# Reading a minibinder interface with the FeoB G domain

The starting design is a 74-residue minibinder with four helices. It lays its third helix across a largely helical surface of its target, the G domain of the Fe(2+) transporter FeoB from Leptospira interrogans serogroup Icterohaemorrhagiae serovar Lai.

Target sequence: TFRILMAGNPNCGKSTLFNQLTGLRQKTGNYHGVTVEKAEGIFHHLDHSVKILDLPGAFSLGGSSEDKQITSRVLIGHEAGDRILFVMDASLAERSLQFLLQILELNVPVLVAVTMKDVLEKKRVQLRLDLLSNEFGILFQYVNPKNGEGIKELKDRIVSPKAF

Starting binder: MLTHYERSDAAYREYLRGRAAGLTAAQVLSRFSARQRRLFVRNVILRMAGLISDDDGLTIEQKDAAYIEVFGVD

The two are predicted to dock like this:
């Protein structure tokens, strides 16, 4: 088994996706010695059980607030076998990609779930995720946590040996 | 003086040179300053949105106008 670290900017749809992946198999508490919420869960798919830690939202590594320091500490101090599910808000791609670049420097396997496609479609913008995947050497895919589109495919990829 | 687009393109081309030399994305990006990362990200956004490409037939002025429309001037 392995652990998924969910990372992304604040308000990118990460918590909604976490809930869709873990359902009722989640619990909350606090990180040691602080009041910052720790959200953990278990994702079951096919013959796999995967632990998921939903990190506090951040715009960068090394922020000054306790929650951003926690996210940086967990990501920088990742464990062997950890993998990152990065959640990217397509409508705010610049900030999302800037954080993703820092994540890539950690040399942890990364899969990107891209949210807010509907916001882009209202602006008549189509983003070519194949170009992003080619440029970064990692997989980007659309998901809609509110209506469930793309979540089955994401689950399939998370448990696939080659998705990360 | 280089346009906003041209500065972003320089960062993109430097990234491509590193990848062609066998470096991973992480290895190339570790060499980038914060400004180069921002410029690289902006260039990638223009490409993934279909606003520019290598074979688009646009002039440098037209590509710079697309850059400014999306990102403004700093």
């Amino acid at each position: 088994t392995f652990r998924i670290l969910m990372a992304g900017n604040p308000n990118c749809g990460k918590s909604t996706l976490f809930n869709q992946l873990t359902g009722l198999r989640q619990k909350t508490g606090n990180y040691h010695g602080v009041t910052v919420e720790k959200a953990e869960g278990i994702f079951h798919h096919l013959d796999h059980s995967v632990k998921i830690l939903d990190l506090p939202g951040a715009f960068s590594l090394g922020g000054s607030s306790e929650d951003k320091q926690i996210t940086s500490r967990v990501l920088i101090g990742h464990e062997a076998g950890d993998r990152i599910l990065f959640v990217m808000d397509a409508s705010l791609a610049e900030r999302s990609l800037q954080f993703l670049l820092q994540i890539l420097e950690l040399n942890v396997p990364v899969l990107v779930a891209v949210t807010m496609k509907d916001v882009l479609e209202k602006k008549r913008v189509q983003l070519r995720l194949d170009l992003l995947s080619n440029e970064f050497g990692i997989l980007f895919q659309y998901v809609n946590p509110k209506n469930g589109e793309g979540i089955k495919e994401l689950k399939d990829r998370i448990v696939s040996p080659k998705a990360f | 003086m280089l346009t906003h687009y041209e500065r972003s393109d320089a960062a993109y081309r430097e990234y491509l040179r590193g990848r062609a030399a066998g470096l991973t994305a992480a290895q190339v990006l570790s060499r980038f300053s914060a400004r180069q990362r921002r410029l690289f990200v902006r260039n990638v956004i223009l490409r993934m949105a279909g606003l520019i490409s290598d074979d688009d037939g646009l002039t440098i002025e037209q590509k710079d106008a697309a850059y400014i429309e999306v990102f403004g001037v700093d």

On binder helix 3, Phe40, Val41 and Ile45 cover a hydrophobic patch formed by target Ala93, Leu97, Leu101 and Phe136, while Met48 reaches target Leu127 and Leu132. Binder Arg37 and Arg42 form salt bridges with target Glu105 and Glu94, respectively. From helix 1, binder Tyr12, Tyr15 and Arg19 hydrogen-bond to target Glu135.

All structures here are computed, and their effects on binding are estimates that no experiment has tested. Each mutant is compared with its parent, the best design up to that point.

## R42S

Q: What happens when R42S puts a serine on helix 3?

A: The mutant ranks far lower, and the parent stays. Binder Arg42 lies against target Glu94 and pairs with its charge. With serine, the model cannot place the binder reliably, so there are no new contacts to read. A short, neutral side chain presumably cannot replace that salt bridge.

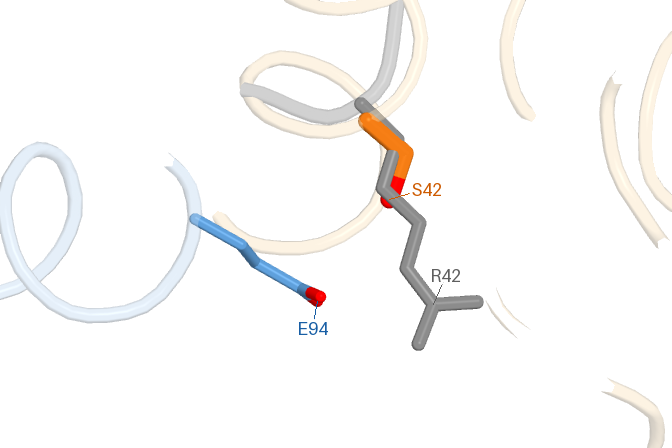
R42S beside target Glu94, with the old side chain in gray, the new one in orange and the target in blue. Only one of the repeated predictions is pictured each time, with dashes for its possible hydrogen bonds; the discussion ignores those that don't recur across predictions.

## S30N/R42K

Q: How about S30N/R42K, with asparagine on helix 2 and lysine on helix 3?

A: Predicted binding is greatly reduced, and neither mutation is kept. In the parent, Ser30 only grazes target Glu105, while Arg42 pairs with target Glu94; the mutant has no dependable binding geometry. Lysine retains the charge, so arginine's reach and broad guanidinium group may matter, but S30N could share the blame.

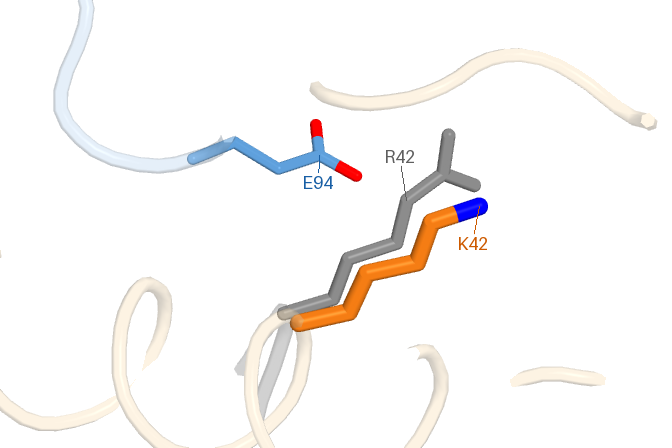
R42K beside target Glu94.

## A49Q

Q: What does A49Q do near the end of helix 3?

A: It is predicted to stabilize the complex, and this mutant becomes the parent. Binder Ala49 hardly reaches the target loop of Val125, Gln126 and Leu127, whereas Gln49 rests against Val125. The longer side chain probably closes a gap.

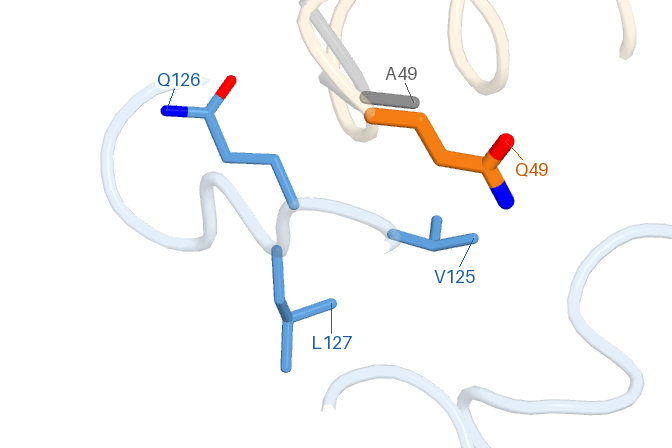
A49Q with target Val125, Gln126 and Leu127.

## Q49R

Q: Suppose Q49R places a positive charge at the same position?

A: Predicted binding is essentially unchanged, so Gln49 stays. Binder Arg49 also lies against target Val125, and binder Ser30 gains contact with target Glu105. Reaching the loop seems to count for more than charge.

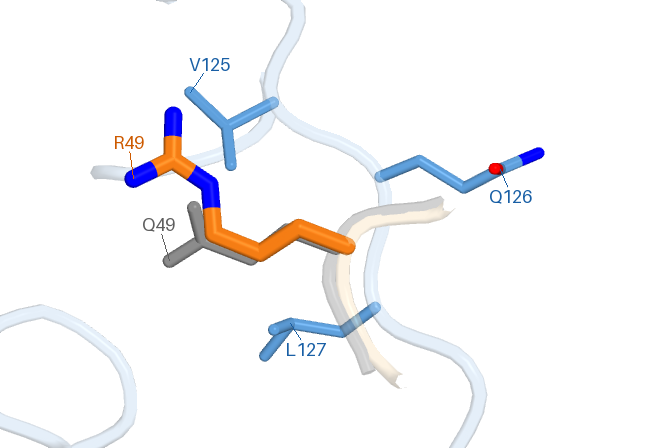
Q49R with target Val125, Gln126 and Leu127.

## M48W/Q49S

Q: What follows when M48W/Q49S enlarges one residue of helix 3 and shrinks the next?

A: By the model, this mutant is much less likely to bind, and it is dropped. Binder Trp48 keeps the backbone hydrogen bond to target Arg128 but trades Leu127 and Leu132 for Leu131, while Ser49 only skims the loop.

Elsewhere, binder Tyr12, Arg19 and Arg37 lose contacts as Tyr15, Ser30 and Arg38 gain them. The bulky indole may shift the interface, although its effect cannot be separated from that of losing Gln49.

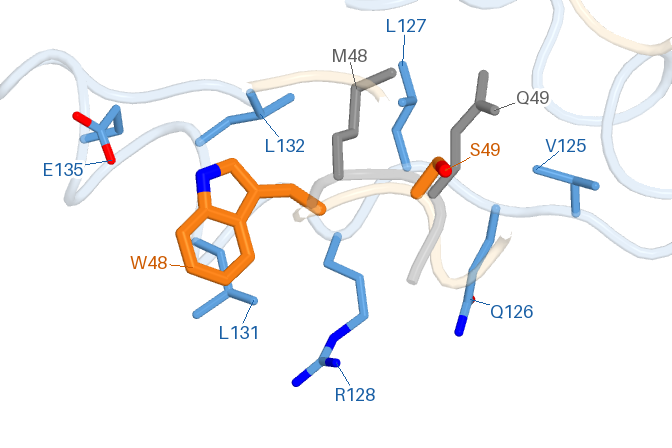
M48W/Q49S with target Val125 through Arg128, Leu131, Leu132 and Glu135.

## D9N

Q: What comes of D9N, which removes a negative charge from helix 1?

A: The mutant ranks about level with the parent, which is retained. Neither Asp9 nor Asn9 of the binder touches the target consistently, which may explain the indifference. Binder Ala25 gains contact with target Phe136, without evident benefit.

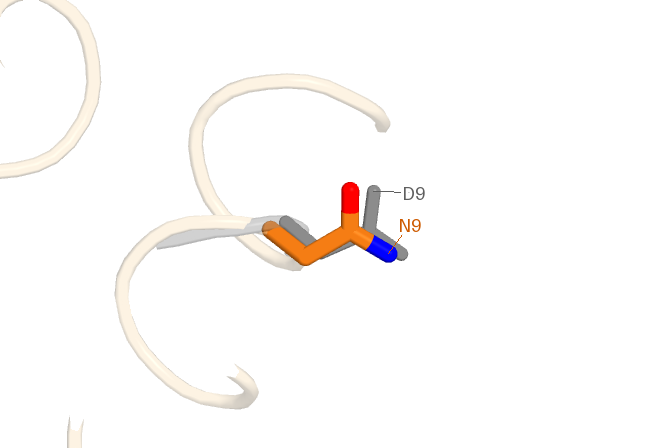
D9N, with no target residue near enough to be drawn.

## L29V/S30A

Q: How does helix 2 take the smaller side chains of L29V/S30A?

A: Predicted binding is slightly improved, and both mutations carry forward. Binder Val29 meets target Leu101 as leucine does, and Ala30, like serine, just brushes target Glu105. Nearby, binder Ala25 and Ala26 gain contact with target Phe136 and Leu104, respectively. The helix may settle closer, but neither mutation can be credited alone.

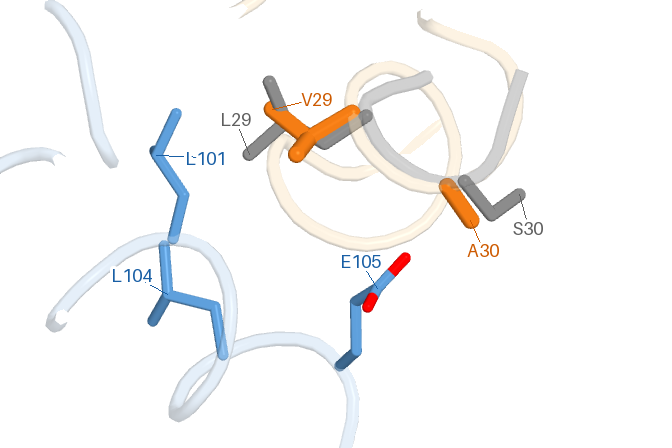
L29V/S30A with target Leu101, Leu104 and Glu105.

## Y12R/M48Y

Q: What should we expect from Y12R/M48Y, on helices 1 and 3?

A: The pair is predicted to destabilize the complex and is left behind. Binder Arg12 forms a salt bridge with target Glu135 in place of tyrosine's hydrogen bond and packing. Binder Tyr48 keeps methionine's contacts, adds target Met88 and Ala93, and hydrogen-bonds to the backbone of target Ala90. Binder Phe40 and Val44 also reach Glu135.

These added contacts do not explain the decline. Losing the ring at position 12 or burying a hydroxyl at 48 could each carry a cost.

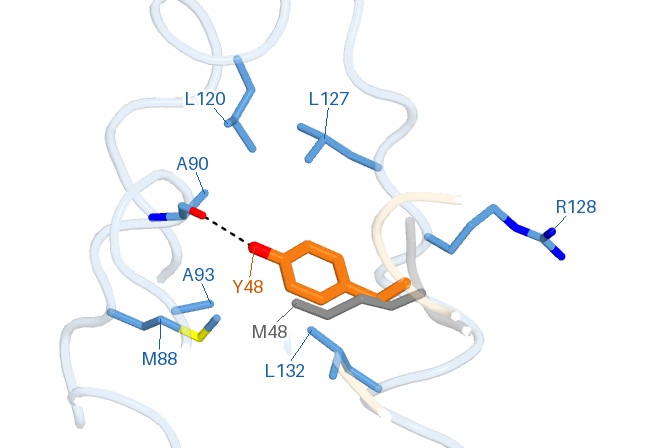
M48Y among target Met88, Ala90, Ala93, Leu120, Leu127, Arg128 and Leu132.

## F40Y

Q: And if F40Y adds a hydroxyl to a ring on helix 3?

A: The ranking hardly moves, so Phe40 remains. Binder Tyr40 preserves the contacts with target Leu101 and Phe136, and both touches and hydrogen-bonds to target Glu135. Among other shifts, target Leu127 exchanges binder Met48 for Gln49. The new hydrogen bond may merely repay the cost of taking its partners out of water.

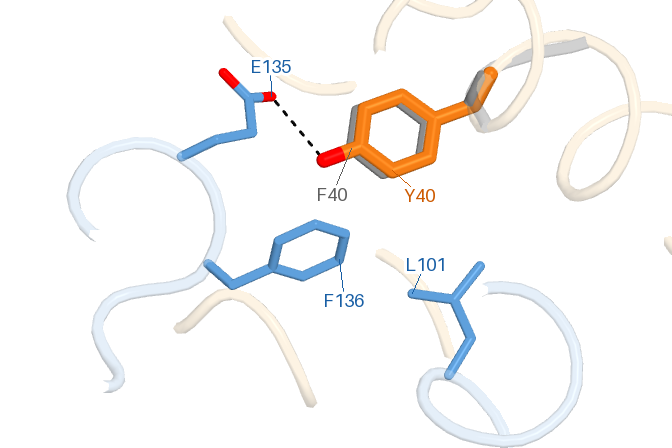
F40Y with target Leu101, Glu135 and Phe136.

## A26G

Q: What is the effect of A26G, which takes a methyl group off helix 2?

A: This mutant ranks slightly higher and becomes the parent. Binder Ala26 sits against target Leu104, whereas Gly26 makes only glancing contact with Leu104 and Glu105. Less contact is no obvious advantage, but the helix may fit more comfortably without a side chain here.

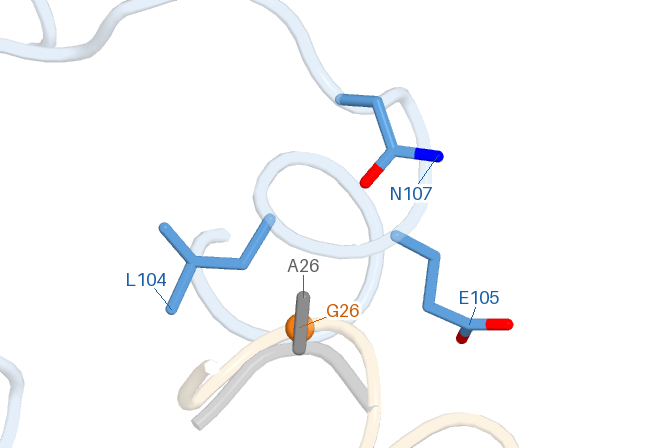
A26G with target Leu104, Glu105 and Asn107.

## M48N

Q: How does M48N fare, with a shorter, polar residue on helix 3?

A: It leaves predicted binding about the same, and Met48 is retained. Binder Asn48 still touches target Leu127, gives up Leu132, and lies against Arg128 while hydrogen-bonding to its backbone. Binder Ile45 and Gln49 lose contact with target Leu97 and Val125, respectively. Engaging the loop may compensate, suggesting that position 48 need not be hydrophobic.

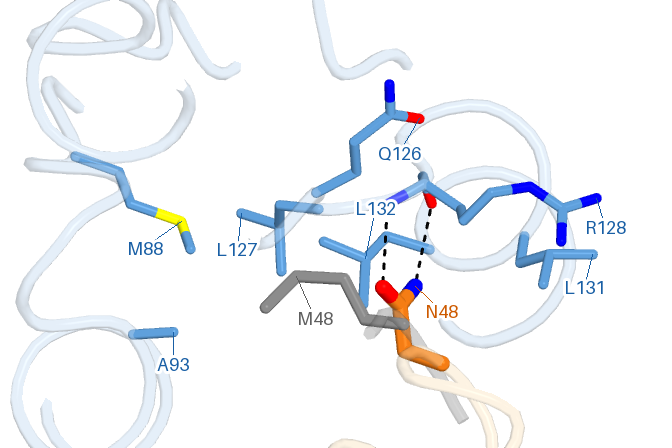
M48N with nearby target residues, including Leu127, Arg128 and Leu132.

## R19H/R38L

Q: What if R19H/R38L replaces arginines on helices 1 and 3?

A: Predicted binding is reduced, so both arginines stay. Binder His19 scarcely reaches target Glu135, losing arginine's hydrogen bond to that backbone. Binder Leu38 rests on target Glu94, where Arg38 only brushes Glu94 and Gln98. Binder Ala25 also leaves target Phe136, while Gln49 gains target Leu127. The lost hydrogen bond, or less positive charge facing an acidic surface, could be responsible; the two mutations are not separated.

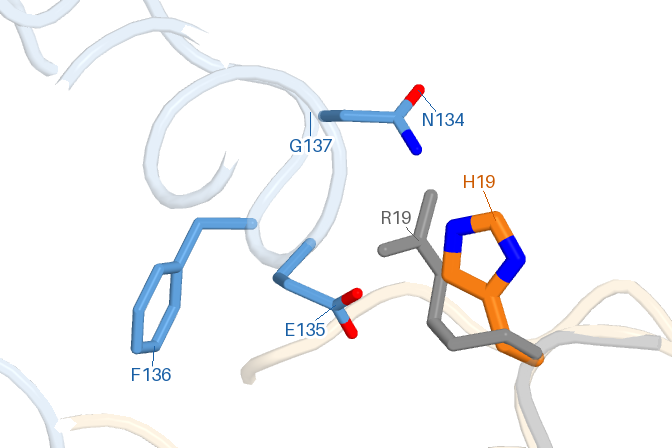
R19H with target Asn134, Glu135, Phe136 and Gly137.

## G26M

Q: Where does G26M, a long side chain on helix 2, leave the design?

A: It ranks far lower, and the parent keeps Gly26. Binder Met26 makes fuller contact with target Leu104 than glycine does, but binder Tyr12 loses its hydrogen bond and packing with target Glu135, and Ala30 loses contact with target Glu105. With glycine slightly ahead of alanine and methionine far behind, bulk here plausibly levers the binder out of position.

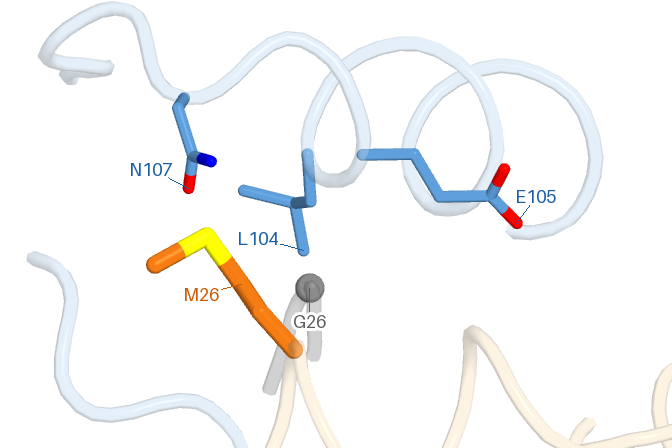
G26M with target Leu104, Glu105 and Asn107.

## I52V

Q: What does trimming a loop residue with I52V do?

A: By the model, the mutant is about as likely to bind as the parent, which stays. Neither Ile52 nor Val52 of the binder has a lasting target contact. Binder Met48 gains contact with target Leu97, to no clear effect.

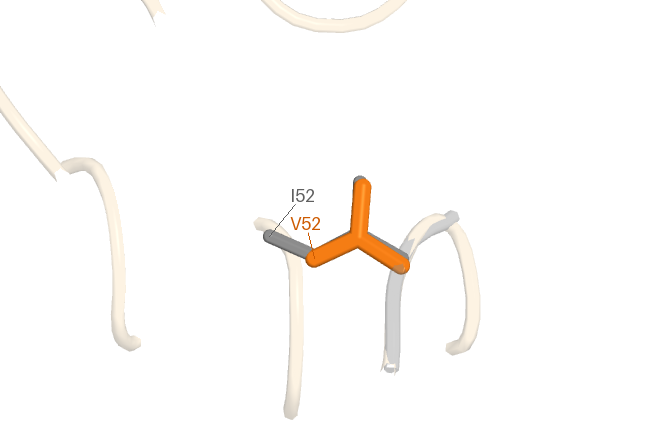
I52V, with no target residue close enough to be shown.

## The resulting design and what FeoB asks of a binder

The best design overall carries A26G/L29V/S30A/A49Q. It ranks far higher than the start, and its interface is predicted with confidence.

Final binder: MLTHYERSDAAYREYLRGRAAGLTAGQVVARFSARQRRLFVRNVILRMQGLISDDDGLTIEQKDAAYIEVFGVD

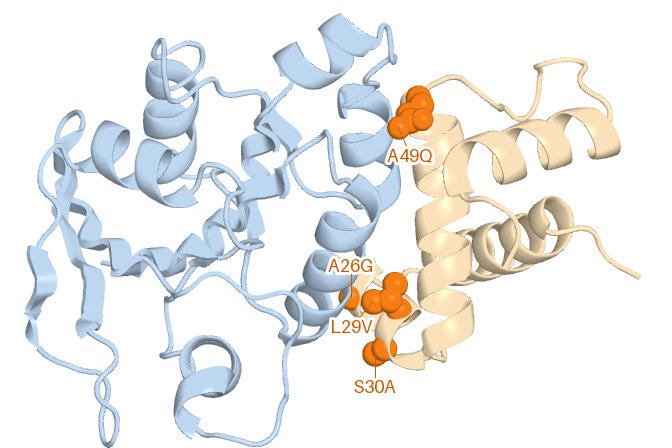
The whole final complex, with the target in pale blue, the binder in pale orange and side chains that differ from the start as orange spheres.

The predictions favor a binder whose hydrophobic residues at 29, 40, 41 and 45 cover the patch around target Leu97 and Leu101, with either phenylalanine or tyrosine at 40. Around that patch, the preferred designs give target glutamates partners: binder Arg42 for Glu94, Arg37 for Glu105, and Tyr12, Tyr15 and Arg19 for Glu135.

On binder helix 2, the model prefers glycine at 26, along with the Val29 and Ala30 pair. Beside the target loop, it favors a side chain at binder position 49 long enough to reach target Val125, such as glutamine or arginine, and accepts methionine or asparagine at 48.

The clearest things to avoid are losing binder Arg42 and adding bulk at 26. Large aromatics at 48 and replacements of Tyr12 or Arg19 are also suspect, though they appear only in double mutants. Extra contacts alone do not ensure better predicted binding, so judge each mutation by what happens across the whole interface.